# Design review: a nanobody against an Actinomycetota copper chaperone

The target is a copper insertion chaperone and transporter component from Actinomycetota, possibly a single domain of the full protein. The site spans a helix, the neighbouring exposed strand edge and their adjoining loops.

Target sequence: MSTLDFTVSGMTCQHCVASVTEEVTELPGVSEVDVDLATGRLHVVGEVTAEQVQAAVAEAGSYTAQPA

Starting nanobody (VHH) sequence: EVQVVESGGGLVQPGGSLRLSCAASGFASSWVIPNIGWYRQAPGNQHERVAIIDDDGSTDYPDSVKGRFTISRDNAKNTGYLQMNSLKSEDTAVYYCATLFRLSEDRYRMYWGQGTQVTVSS

Backbone model:
């Protein structure tokens, strides 16, 4: 079980949050996905790697996750 | 504890209809549901979005289901619905409801249910 935190560039609205959380939640092993839109923070709990989360964020659109 | 529960799946013949429900419960009264989405996954395939509805009633559908599926929501019951008409064998999949919650002004969390099986077989 890993707890990962990221700063996501390009996430500026509710639709952006929906897109990012949809892709990240689809990853096998994810238990929890939380987003703080004001800071661009993405919090992920699960049996996942930072690389998996970064790839999922990139699949959601023009977003980039940097480990925090 | 927050729960998102899908129901309404089953076996249906091609051309038939099903109505799926997605009930959300166990969240604080101050939380808002800005977005409800329906997704499906068939064995061996990628996850596919089939409908999304925003809190203002705006909807979006991929071409594969446009004109056949209709998403709606009942905000008083915190429930989303997917009306599926003119079903095809290609629509056979496990259907998931993803509910996005806004916990506070800038805090969001998404919950998925366990899915409901839809089988379209002649």
């Amino acid at each position: 079980m890993s707890t990962l935190d990221f700063t996501v560039s390009g996430m500026t609205c509710q639709h952006c949050v929906a897109s990012v959380t949809e892709e990240v939640t689809e990853l096998p092993g994810v238990s929890e996905v939380d987003v703080d839109l004001a800071t661009g923070r993405l919090h992920v709990v699960g049996e996942v790697t930072a690389e998996q989360v970064q790839a999922a964020v990139a699949e959601a659109g023009s977003y980039t996750a940097q480990p925090a | 504890e927050v729960q998102v529960v899908e129901s309404g799946g089953g076996l249906v013949q091609p051309g038939g209809s099903l109505r799926l429900s997605c009930a959300a419960s166990g969240f604080a009264s101050s939380w808002v549901i800005p977005n409800i989405g329906w997704y499906r996954q068939a064995p061996g395939n990628q996850h596919e979005r089939v409908a999304i509805i925003d809190d203002d009633g705006s909807t979006d559908y991929p071409d594969s289901v446009k004109g056949r599926f209709t998403i709606s929501r009942d905000n008083a019951k915190n429930t989303g619905y997917l009306q599926m008409n003119s079903l095809k064998s290609e629509d056979t999949a496990v259907y998931y409801c993803a509910t996005l919650f806004r916990l506070s002004e800038d805090r969001y969390r998404m919950y998925w249910g366990q899915g409901t099986q839809v089988t379209v077989s002649s």

Numbering is sequential along each chain, without an antibody scheme. All structures and outcomes here are model predictions, untested by experiment.

The target's helix presents Q14, V17, A18, T21, E22, T25 and E26, and its strand carries the acidic E32, D34 and D36. The starting binder pairs its CDR3 backbone with target V35 and L37, while its CDR1, CDR3 and framework side chains meet the helix. Each round mutates the template, meaning the best design so far.

## Round 1: L100F

L100F produces weaker predicted binding. In CDR3, L100 rests against target A18, whereas the phenylalanine variant cannot be placed reliably. The ring may be too bulky for this spot on the helix.

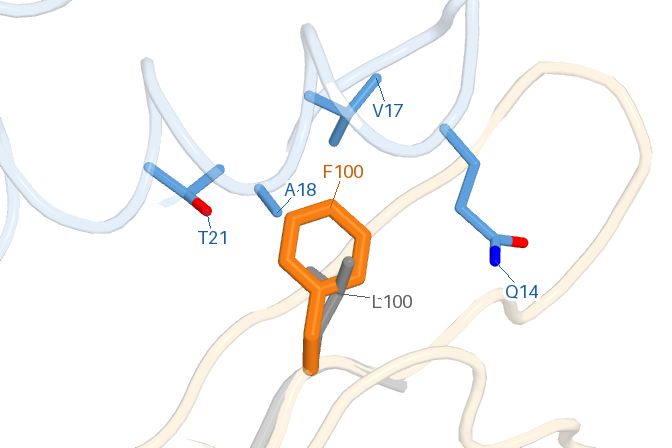
L100F overlaid on the template's pose, with the old side chain in gray, the new one in orange and target Q14, V17, A18 and T21 in blue. Here and below, any dashes link polar atoms that lie close in one sampled model; a bond that most other predictions lack is treated as absent in the text.

## Round 2: R109W

With the template as the baseline, R109W lowers predicted affinity. R109 in CDR3 forms salt bridges with target E32 and D34, and the variant has no dependable pose. Removing a positive charge beside the acidic strand is a likely cause.

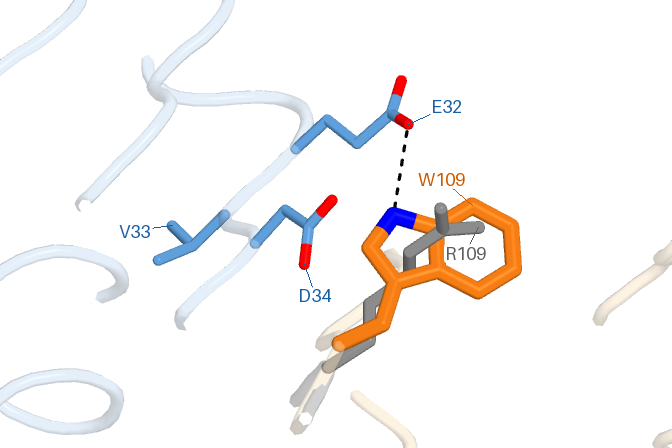
R109W beside target E32, V33 and D34.

## Round 3: P34L

Under P34L, computed affinity moves upward, and the variant becomes the template. Proline and leucine both lie against target Q14 from CDR1. Elsewhere, binder N35 gains a hydrogen bond to target E22, binder Y39 meets target T25, and binder R49 gains a backbone hydrogen bond with target E26. Leucine may let the binder sit better along the helix.

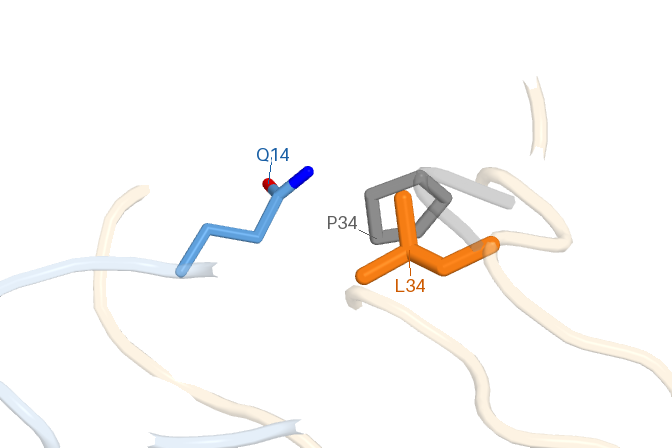
P34L beside target Q14.

## Round 4: R109T

With R109T, predicted affinity falls sharply. The template's arginine pairs with target D34, while the threonine variant yields no trustworthy complex. A small neutral residue fares poorly, as the large one does, which points to charge as the missing feature.

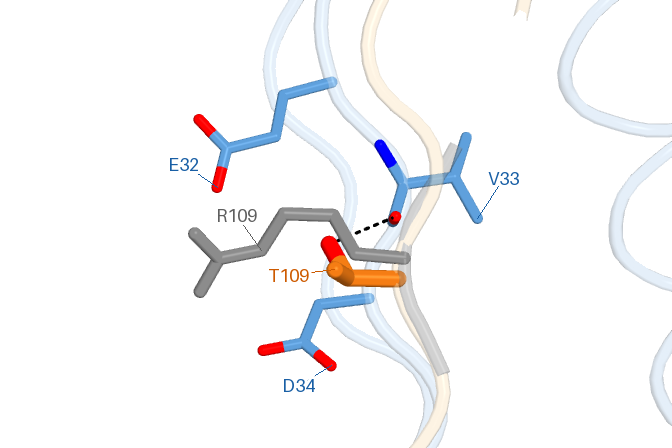
R109T with target E32, V33 and D34.

## Round 5: M110T

The M110T variant is expected to gain affinity, and the mutation joins P34L in the template. In CDR3, M110 touches target T21 and pairs its backbone with target V33. Threonine gives up T21 but keeps the pairing, sits against V33 and adds a side-chain hydrogen bond to its backbone, plausibly securing the strand edge.

Binder H47 and R49 also gain contact with target P28 and E22, respectively. Binder N35 loses its bond to target E22, and binder D106 its packing against target L37.

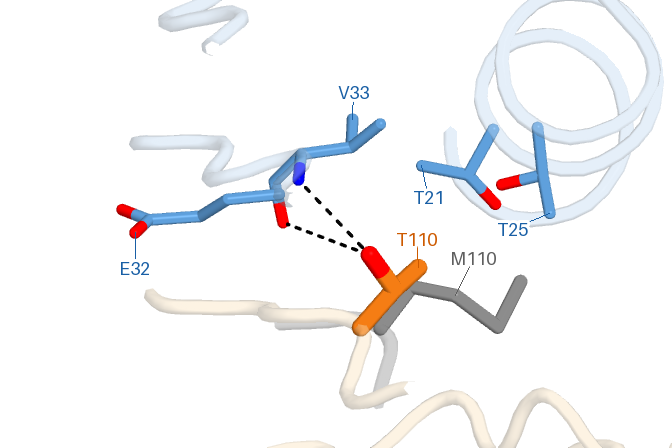
M110T among target T21, T25, E32 and V33.

## Round 6: R109W

After R109W, the binder shows a large predicted loss in affinity relative to the updated template. Tryptophan still lies against target E32 and D34 but cannot make arginine's salt bridges to them. Covering these acids appears to be no substitute for pairing with their charge.

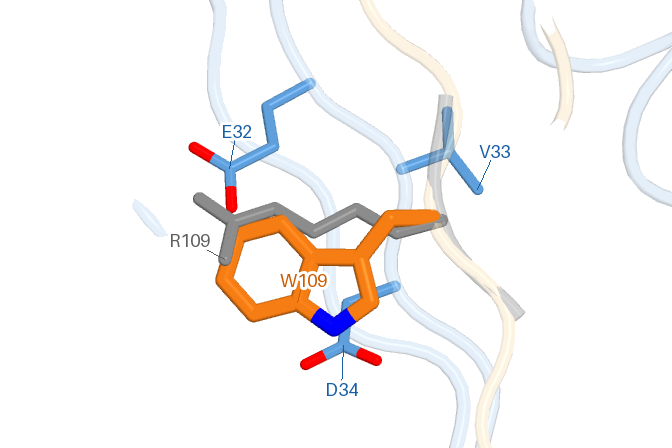
R109W against target E32, V33 and D34.

## Round 7: L100V

What L100V produces is much weaker predicted binding. Leucine spans target A18 and T21, and the valine variant's placement is uncertain. Valine is probably too short to reach the helix well, which, with L100F, suggests a narrow tolerance for size and shape.

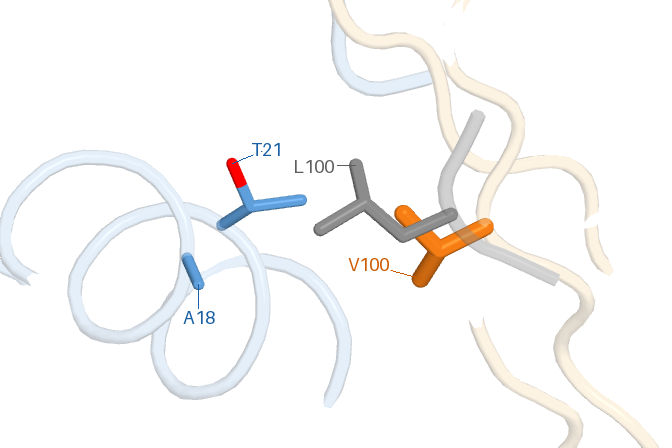
L100V facing target A18 and T21.

## Round 8: R107L

R107L keeps computed affinity near the template's baseline and is not carried forward. This CDR3 position loses its salt bridge with target D34 but still touches target D36, and binder H47 gains hydrogen bonds to the target backbone at T25 and E26. Either the charge matters less here than at binder position 109, or the new bonds compensate.

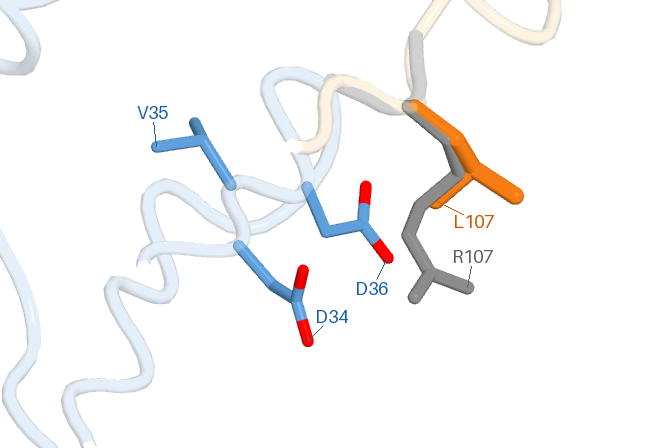
R107L alongside target D34, V35 and D36.

## Round 9: T110D

Under T110D, modelled affinity moves steeply downward. Threonine bonds to the backbone of target V33 through both its main chain and its side chain, while the variant has no reliable bound arrangement. Aspartate lacks the hydroxyl donor and would bring negative charge near target E32, and either could account for the loss.

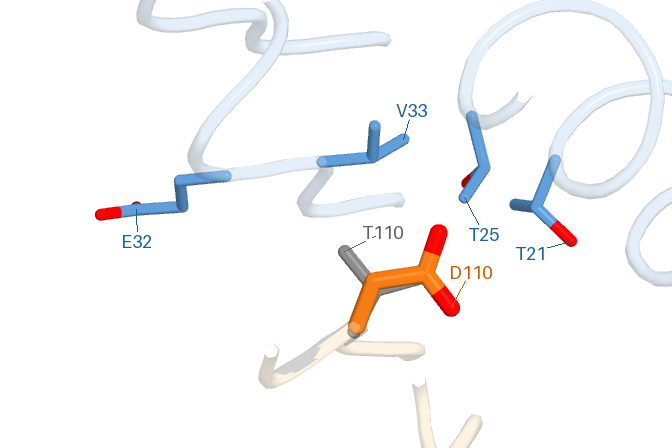
T110D overlaid on the template's pose, with target T21, T25, E32 and V33.

## Round 10: D106R

With D106R, predicted affinity falls. This CDR3 position keeps its backbone bond with target L37 and its contact with target A38. Arginine adds a salt bridge to target D36, and binder H47 gains a bond to the backbone of target T25. These contacts do not explain the decline.

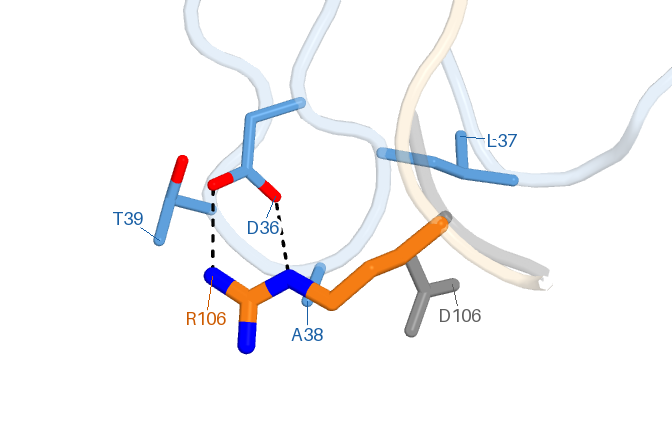
D106R near target D36, L37, A38 and T39.

## Round 11: D54R

The D54R variant is predicted to gain a great deal of affinity, and the template becomes P34L/D54R/M110T. D54 in CDR2 has no persistent contact with the target, whereas arginine reaches target E22 to form a salt bridge. Reversing the charge plausibly suits this acidic part of the helix.

Binder D55 also gains a hydrogen bond to target Q14, and binder H47 to the backbone of target L27. Packing is lost between binder Y39 and target E26, and between binder Y108 and target V35.

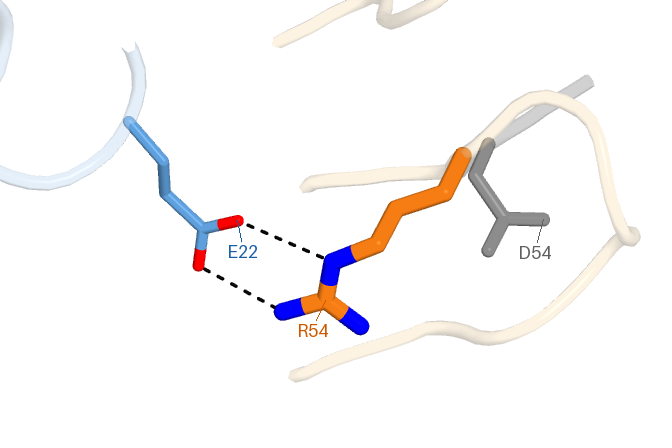
D54R beside target E22.

## Round 12: L34N

After L34N, the binder is expected to show a large loss in affinity. Leucine leans on target Q14, but asparagine only grazes target A18. Binder Y39 shifts from target T25 to E26, and binder H47 loses target L27 and P28, although binder E105 gains a backbone hydrogen bond with target Q14. A nonpolar side chain here seems to help position the wider interface.

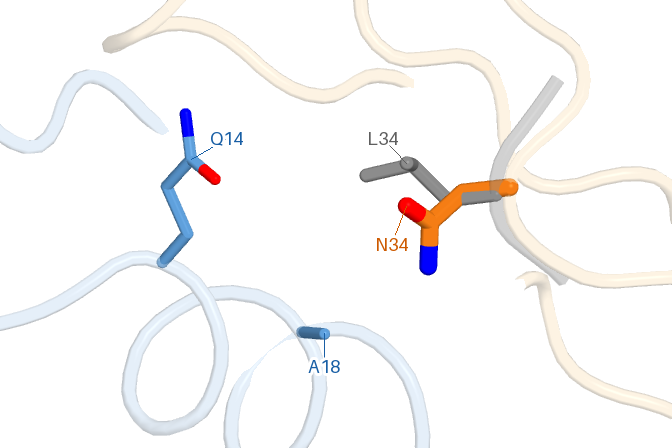
L34N with target Q14 and A18.

## Round 13: I52R

I52R produces far weaker binding in the model. I52 in CDR2 rests against target E22, and arginine turns that contact into a salt bridge, with binder N35 also bonding to E22. Binder Y39 again shifts from target T25 to E26, and binder H47 loses target L27 and P28. Since binder R54 already engages E22, another arginine may crowd the site and displace the framework.

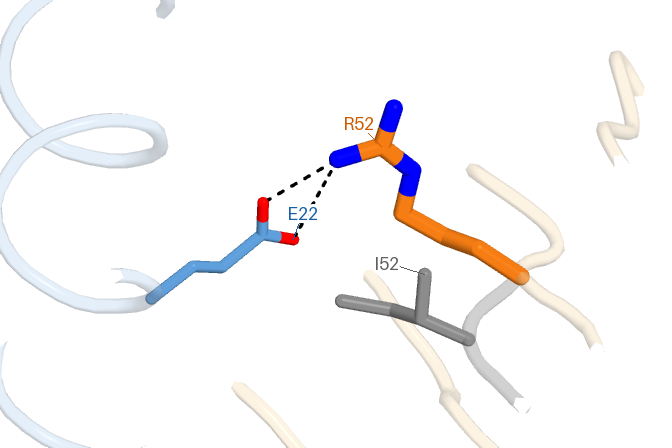
I52R beside target E22.

## Round 14: T110M

Relative to the template, T110M lowers predicted affinity. The restored methionine touches target T25 and keeps the backbone pairing with target V33, but the side-chain hydrogen bond disappears. This agrees with round 5 and supports a role for threonine's hydroxyl.

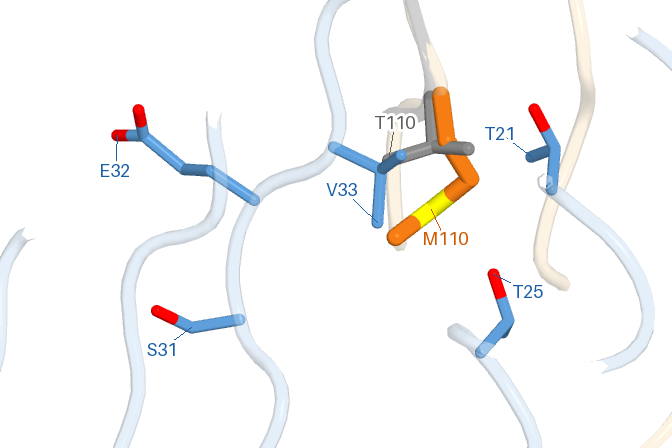
T110M among target T21, T25, S31, E32 and V33.

## Round 15: A98Q

Under A98Q, computed affinity hardly moves, and the template keeps alanine. At the base of CDR3, A98 only brushes target T25, while glutamine fits against it and forms a hydrogen bond. The cost of desolvating and ordering a longer polar side chain may cancel the benefit.

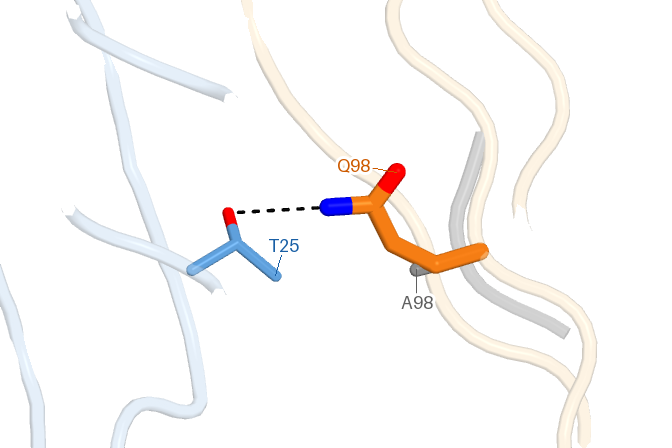
A98Q next to target T25.

## Round 16: Y108N

With Y108N, predicted affinity falls steeply. Y108 in CDR3 nestles against target Q14, V17 and L37 while its backbone pairs with target V35. The variant cannot be positioned with confidence, probably because a small polar side chain cannot fill the ring's place between helix and loop.

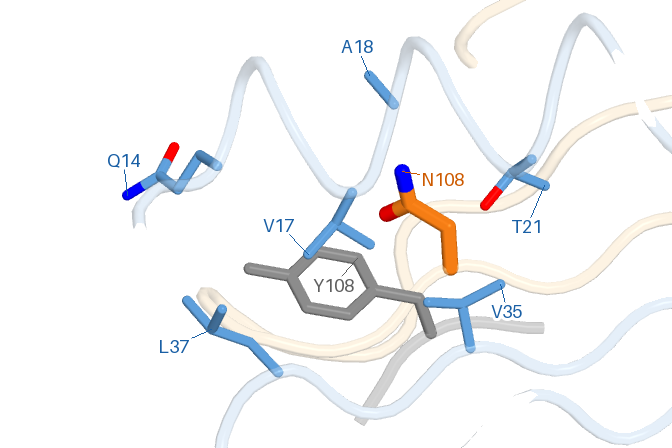
Y108N among target Q14, V17, A18, T21, V35 and L37.

## Round 17: Y108K

The Y108K variant is expected to lose much of its affinity. It too lacks a reliable pose once the ring is removed from target Q14, V17 and L37. Lysine has length, but a flexible charged chain seems a poor match for this partly hydrophobic patch.

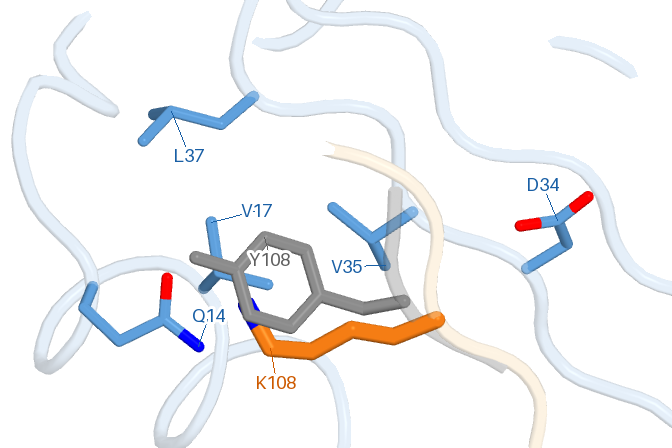
Y108K among target Q14, V17, D34, V35 and L37.

## Round 18: R54G

After R54G, the binder shows a large computed loss in affinity. Glycine makes no lasting target contact, so the salt bridge with target E22 is gone, and the surrounding contact changes of round 11 reverse. Since glycine also lacks the original negative charge, the benefit of D54R appears to depend on arginine itself.

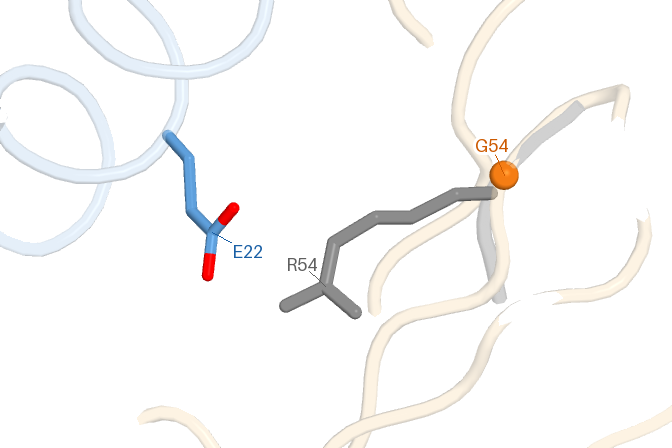
R54G beside target E22.

## The best design

The best design is P34L/D54R/M110T, with a confidently modelled interface and much stronger predicted binding than the start.

Final sequence: EVQVVESGGGLVQPGGSLRLSCAASGFASSWVILNIGWYRQAPGNQHERVAIIRDDGSTDYPDSVKGRFTISRDNAKNTGYLQMNSLKSEDTAVYYCATLFRLSEDRYRTYWGQGTQVTVSS

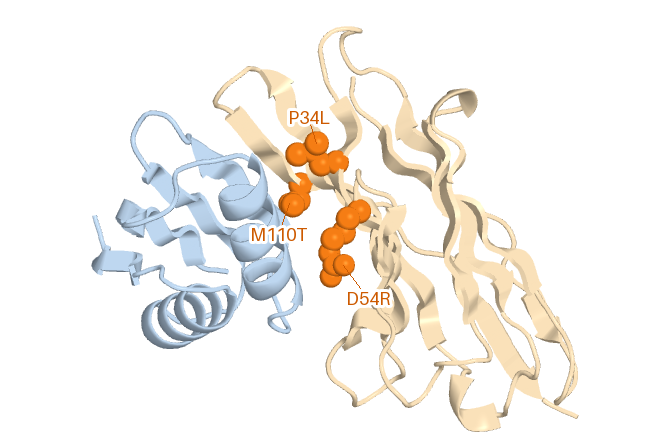
The final complex, with the target in pale blue, the binder in pale orange and the P34L/D54R/M110T side chains as orange spheres.

## What this target wants from a binder

Along the strand, the predictions favor a CDR3 whose backbone pairs with target V33, V35 and L37. Its key side chains are an aromatic Y108 against target Q14, V17 and L37, a positive R109 by target E32 and D34, and a small hydroxyl-bearing T110 at target V33.

Along the helix, they favor leucine at binder position 34 against target Q14, leucine at 100 against target A18 and T21, and arginine at 54 paired with target E22. Binder positions 98 and 107 tolerate the substitutions tried.

In the binder, they disfavor neutral residues at 54 or 109, a larger or smaller residue at 100, asparagine at 34, loss of the ring at 108, and aspartate or methionine at 110. Positive charge needs careful placement even on this acidic surface: arginine at binder position 52 or 106 makes a salt bridge yet lowers predicted affinity.